# Nanobody swaps against UPF0235 protein H3C57_05075

The target is UPF0235 protein H3C57_05075 from Gammaproteobacteria.

Target sequence: MAARPELLCGRWENDCLVLPVRVRARTRRLELGAPRAGRLQLSLTAPPLDGRANAQAQELLADHFGVNASRISLVQGASSRDKLFRIDAPSRLPPQLLQA

Starting nanobody, numbered sequentially: QVQLVETGGGLVQAGGSLRLSCAASGRTDSIYLMAWFRQAPGTEREFVALILRSGSTAYADSVKGRFVISRDNDKNMAYLQMNSLKSEDTAIYYCGADLPGRSGYVSLREDDYYWGQGTQVTVSS

Modelled complex:
């Protein structure tokens, strides 16, 4: 039922948005950046220790896509800077995914 | 507040064309997304087409190649040109606009939209 504008990266699988990201840990600011090379850029303040950066990425995505973090799953890349997340039924899309 | 008024509906023979218009008024400078949805009797409201302030568009598969959405940002108008109409296009067509919120975000929840009253399109065989 939802209106689905063209995305600069990511794809829909039914009601889920499958979103490739690139993570940078230990940055000064928690920030969602523009896509590069087909990956949405995430700047995280958390260290790249197992679970901490991934949890912060989920919270950042939850804020921007308007869902509870529990509706975001890490599909690939638990130990990699290149990660694939699945966002179940996002309520909104951030401008970083939309053509200007 | 934003108000939306659809016009241009009517009765048309299959294979024909209609052009729908949606006039937005009120606090329209925050409208980023305008869209057309439709609802036939006994069905759920379904997405037809959308257009962003930038001019970027998207269409439901069922109307691709037949319908064209456009907008005039200066007049706060959205248009739906419907060509090669089929009987299954018969529905009430609703104009929707994204509810003002976080700048540049697009809502994916229809509860967040302002909606018009709808205009009937009937396609006879």
């Amino acid at each position: 039922m939802a209106a689905r504008p063209e995305l600069l990266c990511g794809r829909w699988e039914n009601d889920c948005l499958v979103l490739p990201v690139r993570v940078r840990a230990r940055t000064r600011r928690l920030e969602l950046g523009a896509p590069r090379a087909g990956r949405l850029q995430l700047s995280l303040t958390a260290p790249p220790l197992d679970g901490r950066a991934n949890a912060q990425a989920q919270e950042l995505l939850a804020d921007h896509f308007g869902v509870n973090a529990s509706r975001i799953s890490l599909v690939q890349g638990a130990s990699s800077r290149d990660k694939l997340f699945r966002i179940d039924a996002p309520s909104r899309l951030p401008p970083q995914l939309l053509q200007a | 507040q934003v108000q939306l008024v659809e016009t241009g509906g009517g009765l048309v023979q299959a294979g024909g064309s209609l052009r729908l218009s949606c006039a937005a008024s009120g606090r329209t400078d925050s409208i980023y997304l305008m869209a057309w949805f439709r609802q036939a009797p006994g069905t759920e409201r379904e997405f037809v087409a959308l257009i962003l302030r930038s001019g970027s568009t998207a269409y439901a598969d069922s109307v691709k190649g037949r319908f064209v959405i456009s907008r005039d940002n200066d007049k706060n108008m959205a248009y739906l040109q419907m060509n090669s109409l089929k009987s299954e296009d018969t529905a009430i067509y609703y104009c929707g606009a994204d509810l003002p919120g976080r700048s540049g975000y697009v809502s994916l929840r229809e509860d967040d939209y302002y909606w018009g009253q709808g205009t009937q399109v009937t396609v006879s065989s």

All structures are models, and the binding effects are predicted from them rather than measured.

## V106Y

What happens when tyrosine replaces valine in the binder's CDR3?

Prediction: The candidate is predicted to bind worse, so the starting design remains the incumbent. Tyr106 adds a hydrogen bond to the backbone of target Ala3 and keeps the backbone bond to Leu93, but loses valine's contact with Leu98. Binder Leu50 also leaves target Pro5, suggesting that the ring disturbs nearby packing.

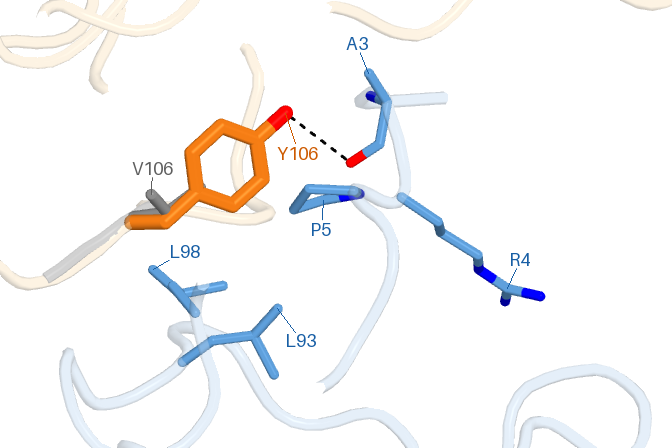
V106Y, with the old side chain gray, the new one orange, and target Ala3, Pro5, Leu93 and Leu98 blue. Each close-up shows one of several predicted models, with close polar atoms joined by dashes; a bond that most other predictions lack is treated as absent in the text.

## Y105M

How does methionine compare with tyrosine next door?

Prediction: Predicted affinity is much higher, and this candidate becomes the incumbent. Met105 gives up a hydrogen bond to target His64 but still lies against His64 and Arg92 through Pro95. The pose shifts, bringing binder Glu44, Phe47 and Leu52 against target Met1, Pro5 and Leu98, respectively, while binder Leu50 and Arg102 lose contacts. A flexible, nonpolar chain may fit this patch more easily than a rigid ring.

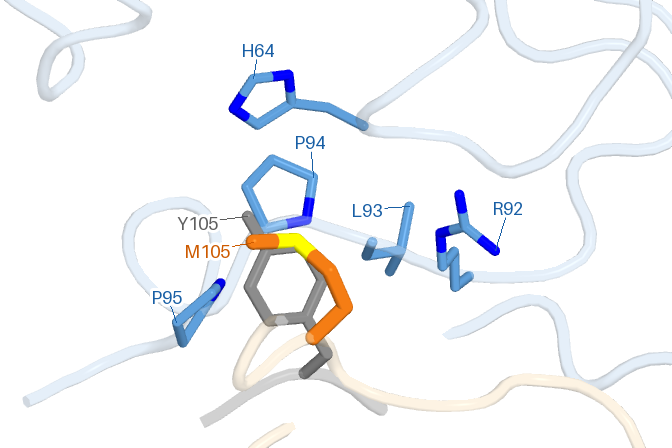
Y105M beside target His64 and Arg92 through Pro95.

## S56D, T57N and V106T

What follows from two CDR2 swaps combined with threonine at 106?

Prediction: The combination is expected to hurt badly and is dropped. Asn57 and Thr106 preserve backbone bonds to target Gln99 and Leu93. However, Asp56 only grazes target Leu98, where serine packed, and Thr106 loses valine's packing against Leu93 and Pro95. Added polarity probably suits these nonpolar residues poorly, though no single swap can be blamed.

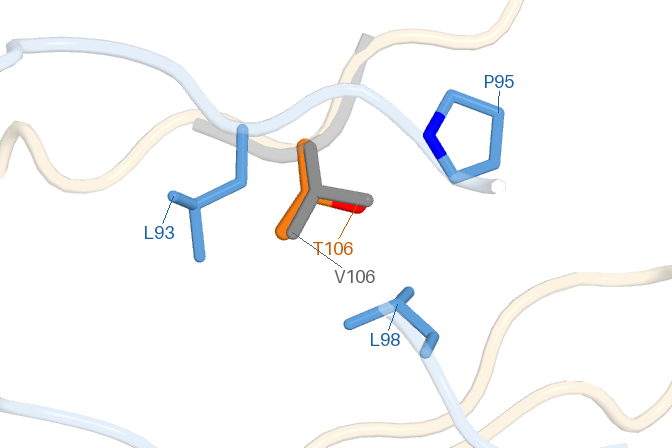
V106T near target Leu93, Pro95 and Leu98.

## E110I

Does trading a CDR3 glutamate for isoleucine matter?

Prediction: This candidate is predicted to bind better and takes over as incumbent. A hydrogen bond to the backbone of target Met1 gives way to packing against that residue. Nonpolar contact or removal of the charge may outweigh the losses, which include binder Leu108's contacts with target Ala3 and Pro5.

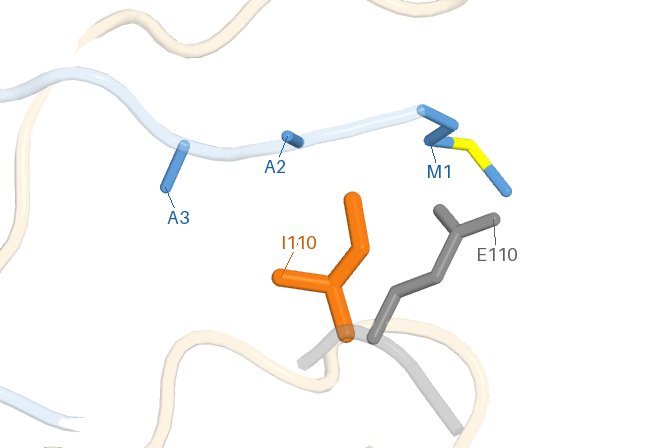
E110I beside target Met1, Ala2 and Ala3.

## V106M, L108W and I110W

What do three larger CDR3 side chains do together?

Prediction: Predicted affinity is about the same, and the incumbent stays. The binder adopts a different pose. Met106 loses valine's hold on target Leu93, Pro95 and Leu98, while Trp110 moves from target Met1 to Pro95, Leu98 and Gln99. Trp108 still covers target Pro90 through Leu93, without the backbone bond to Ser91. Gains and losses may cancel.

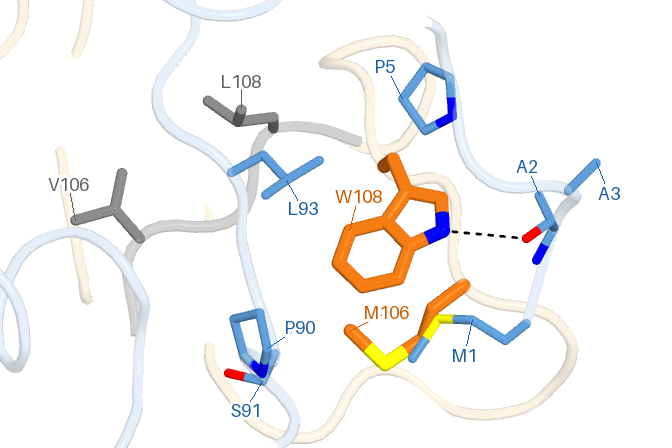
L108W and V106M, with the old binder overlaid on the new pose, near target Met1, Pro5, Ser91 and Leu93.

## S107N

How does asparagine fare in place of this CDR3 serine?

Prediction: No real change in binding is expected, and the swap is not kept. Both residues merely brush target Ser91 and Arg92. New backbone bonds from binder Leu108 and Ile110 to target Ala3 and Met1 bring no evident benefit.

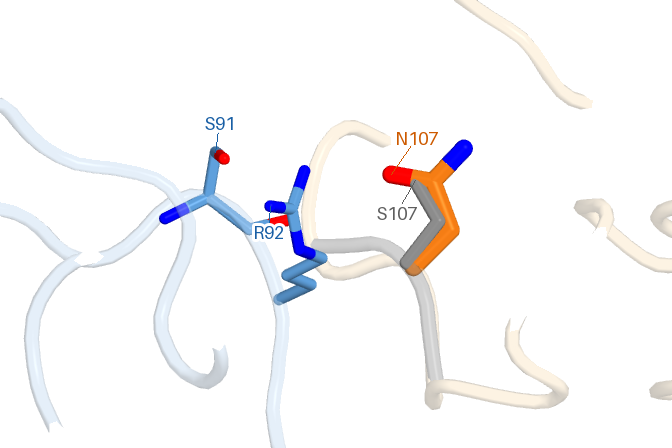
S107N near target Ser91 and Arg92.

## S56G, M105D and I110E

What if glycine enters CDR2 and two acids enter CDR3?

Prediction: The candidate is predicted to bind far worse and is set aside. Asp105 forms a salt bridge with target Arg92 but loses methionine's contacts with His64 and Pro94. Gly56 and Glu110 surrender packing against target Leu98 and Met1, respectively. The charge pair apparently cannot repay the combined loss.

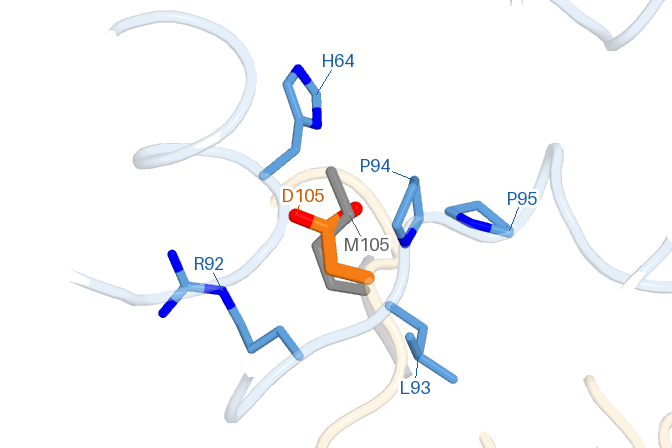
M105D beside target His64 and Arg92 through Pro95.

## T57G

What comes of removing this CDR2 side chain?

Prediction: Modelled binding is essentially unchanged, and Thr57 stays. Glycine makes the same bond to target Gln99, which needs only backbone atoms. Binder Ser56 loses contact with target Leu98 at little apparent cost.

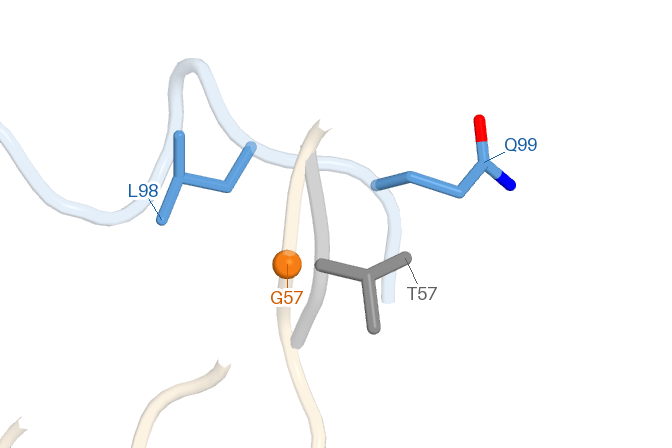
T57G near target Leu98 and Gln99.

## Y59P

How does proline compare with tyrosine in CDR2?

Prediction: The swap is expected to hurt, so Tyr59 remains. The backbone bond to target Glu6 survives, and the contacts do not explain the result. Proline may strain the binder's local backbone.

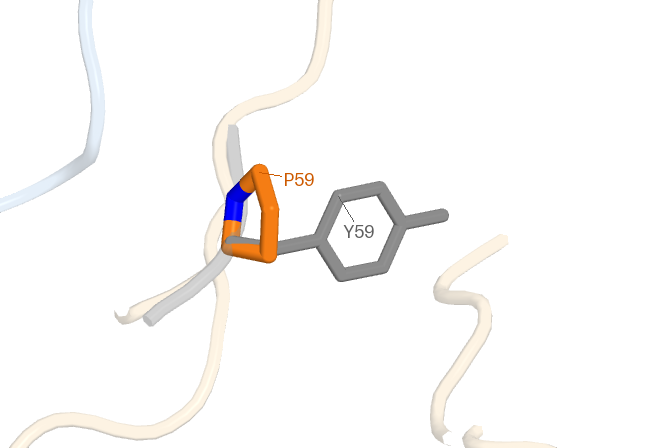
Y59P, with no target residue close enough to be drawn.

## Y32F

Does removing a hydroxyl from CDR1 change anything?

Prediction: Predicted affinity holds level, and the incumbent stands. Tyr32 only skims target Pro95 and phenylalanine makes no consistent contact, so the hydroxyl probably contributes little.

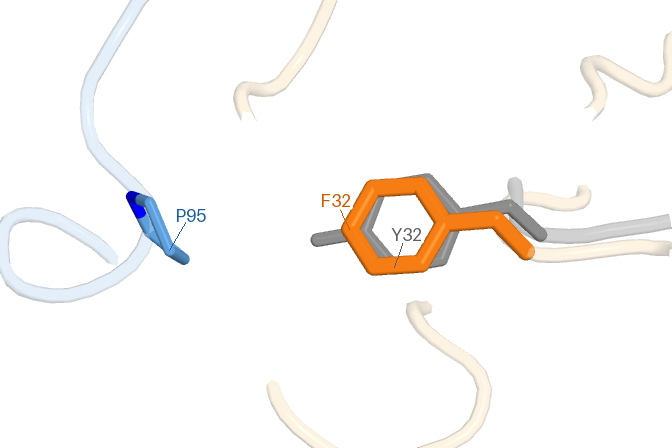
Y32F near target Pro95.

## M105L, I110T and D111E

How do these three CDR3 swaps fare together?

Prediction: Predicted affinity is higher, and all three pass into the new incumbent. Leu105 retains contact with target His64 and Arg92 through Pro94, and Thr110 with Met1. Glu111 loses aspartate's faint touch on target Met1. In the binder's framework, Glu46 gains target Ala2 and Ala3, and Phe47 gains Arg4. That added packing may explain the gain, but the swaps' contributions cannot be separated.

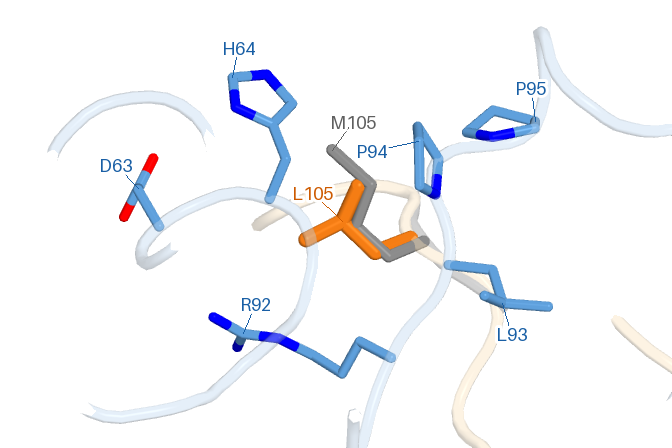
M105L beside target Asp63, His64 and Arg92 through Pro95.

## Y32W

What does a larger ring do in CDR1?

Prediction: This candidate is predicted to bind worse and is discarded. Trp32 lacks even tyrosine's glancing contact with target Pro95, and the framework loses its recently gained packing against target Ala2 through Arg4. Since phenylalanine is tolerated, the extra bulk may act indirectly.

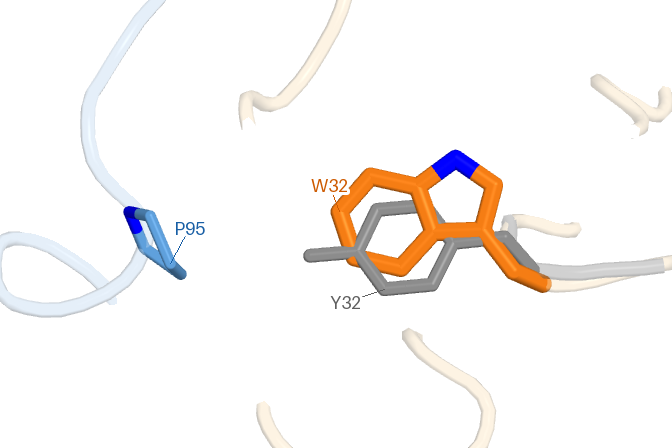
Y32W near target Pro95.

## L52I

Does moving a side-chain branch in CDR2 matter?

Prediction: The swap is expected to be neutral, and Leu52 is retained. Either isomer offers target Leu98 a nonpolar partner. Binder Leu50 also reaches Leu98, perhaps offsetting the loss of binder Lys64's salt bridge to target Glu6 and binder Val106's contact with Pro95.

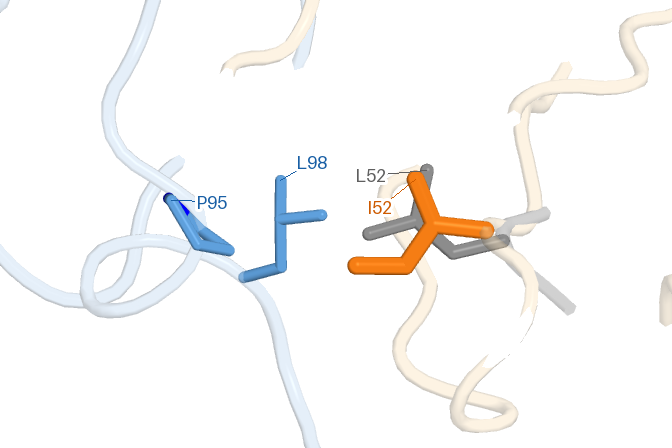
L52I beside target Pro95 and Leu98.

## R109Y

What happens when tyrosine replaces this CDR3 arginine?

Prediction: Predicted affinity is lower, so Arg109 stays. Both side chains rest against target Ser91, leaving the difference unexplained by contacts.

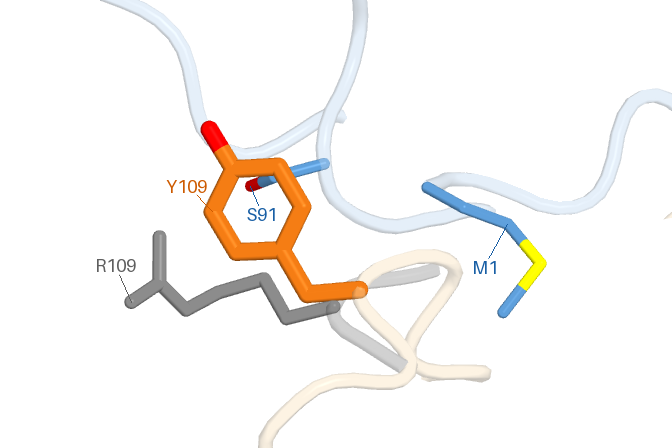
R109Y near target Met1 and Ser91.

## L108F

How does an aromatic ring compare with leucine at binder position 108?

Prediction: It is expected to hurt greatly, and the incumbent holds. Phe108 keeps the backbone bond to target Ser91 and packing against Ser91 and Leu93, but exchanges Met1 for Ala3 and Pro5. Framework contacts with target Ala2 through Arg4 are lost, and binder Arg109 approaches the similarly charged target Arg92. The ring may displace the target's N-terminal segment.

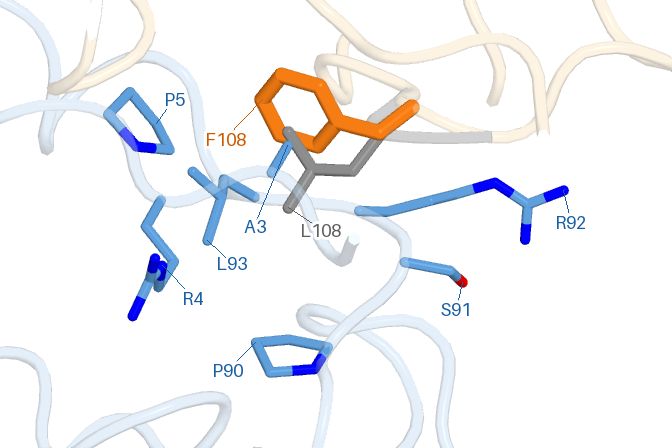
L108F among target Ala3, Pro5 and Pro90 through Leu93.

## L108R

What about a positive charge at the same position?

Prediction: The candidate is predicted to bind much worse and is not kept. No reliable pose emerges, so its contacts are unknown. Arginine is plausibly a poor match for leucine's nonpolar partners, target Met1 and Leu93, especially with Arg92 nearby.

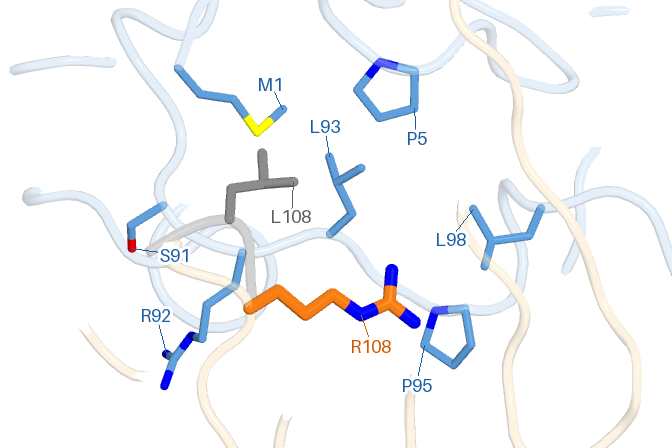
L108R overlaid on the earlier pose, near target Met1, Ser91, Arg92 and Leu93.

## S56F

What does phenylalanine do in place of this CDR2 serine?

Prediction: Lower affinity is predicted, and Ser56 remains. Phe56 keeps contact with target Leu98 and adds Ala100. However, binder Leu52 moves from target Leu98 to Pro95, and some framework packing against target Ala2 and Ala3 disappears. The rearrangement may cost more than the ring adds.

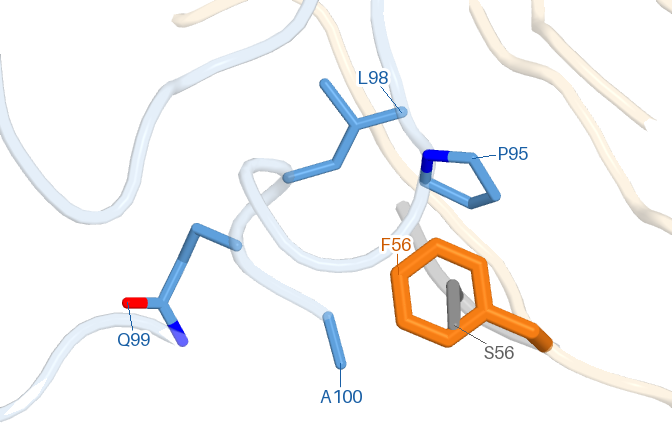
S56F beside target Pro95, Leu98, Gln99 and Ala100.

## Final design: Y105L, E110T and D111E

The best design overall is predicted to bind far better than the start, and its interface is modelled with confidence.

Final sequence: QVQLVETGGGLVQAGGSLRLSCAASGRTDSIYLMAWFRQAPGTEREFVALILRSGSTAYADSVKGRFVISRDNDKNMAYLQMNSLKSEDTAIYYCGADLPGRSGLVSLRTEDYYWGQGTQVTVSS

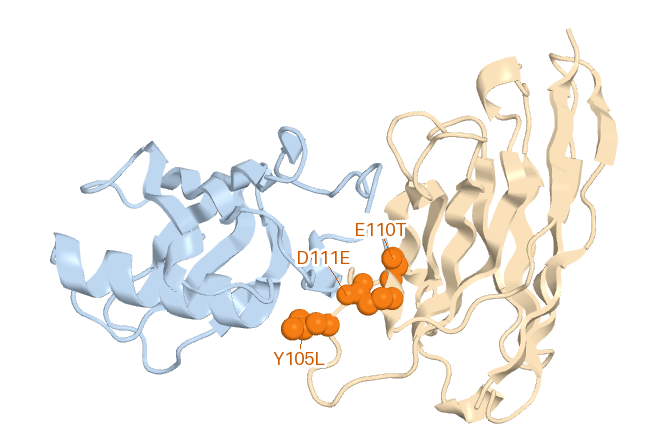
The final complex, with the target pale blue, the binder pale orange, and the Y105L, E110T and D111E side chains as orange spheres.

## What this target wants

The predictions favor moderately sized, nonpolar CDR3 side chains: leucine or methionine at 105 against target His64 and Arg92 through Pro94, valine at 106 against Leu93 and Pro95, and leucine at 108 against Met1, Ser91 and Leu93. They also favor keeping binder Arg109 and placing an uncharged isoleucine or threonine at 110, beside target Met1.

Around this core, binder positions 57, 59, 106 and 108 make backbone bonds to target Gln99, Glu6, Leu93 and Ser91, respectively. Leucine or isoleucine at 52 covers target Leu98, while framework Glu46 and Phe47 hold the target's N-terminal segment.

The predictions disfavor tyrosine at binder positions 105, 106 and 109, phenylalanine at 56 or 108, arginine at 108, tryptophan at 32 and proline at 59. Combinations that replace nonpolar packing with polar groups also fare poorly, even when they add a salt bridge.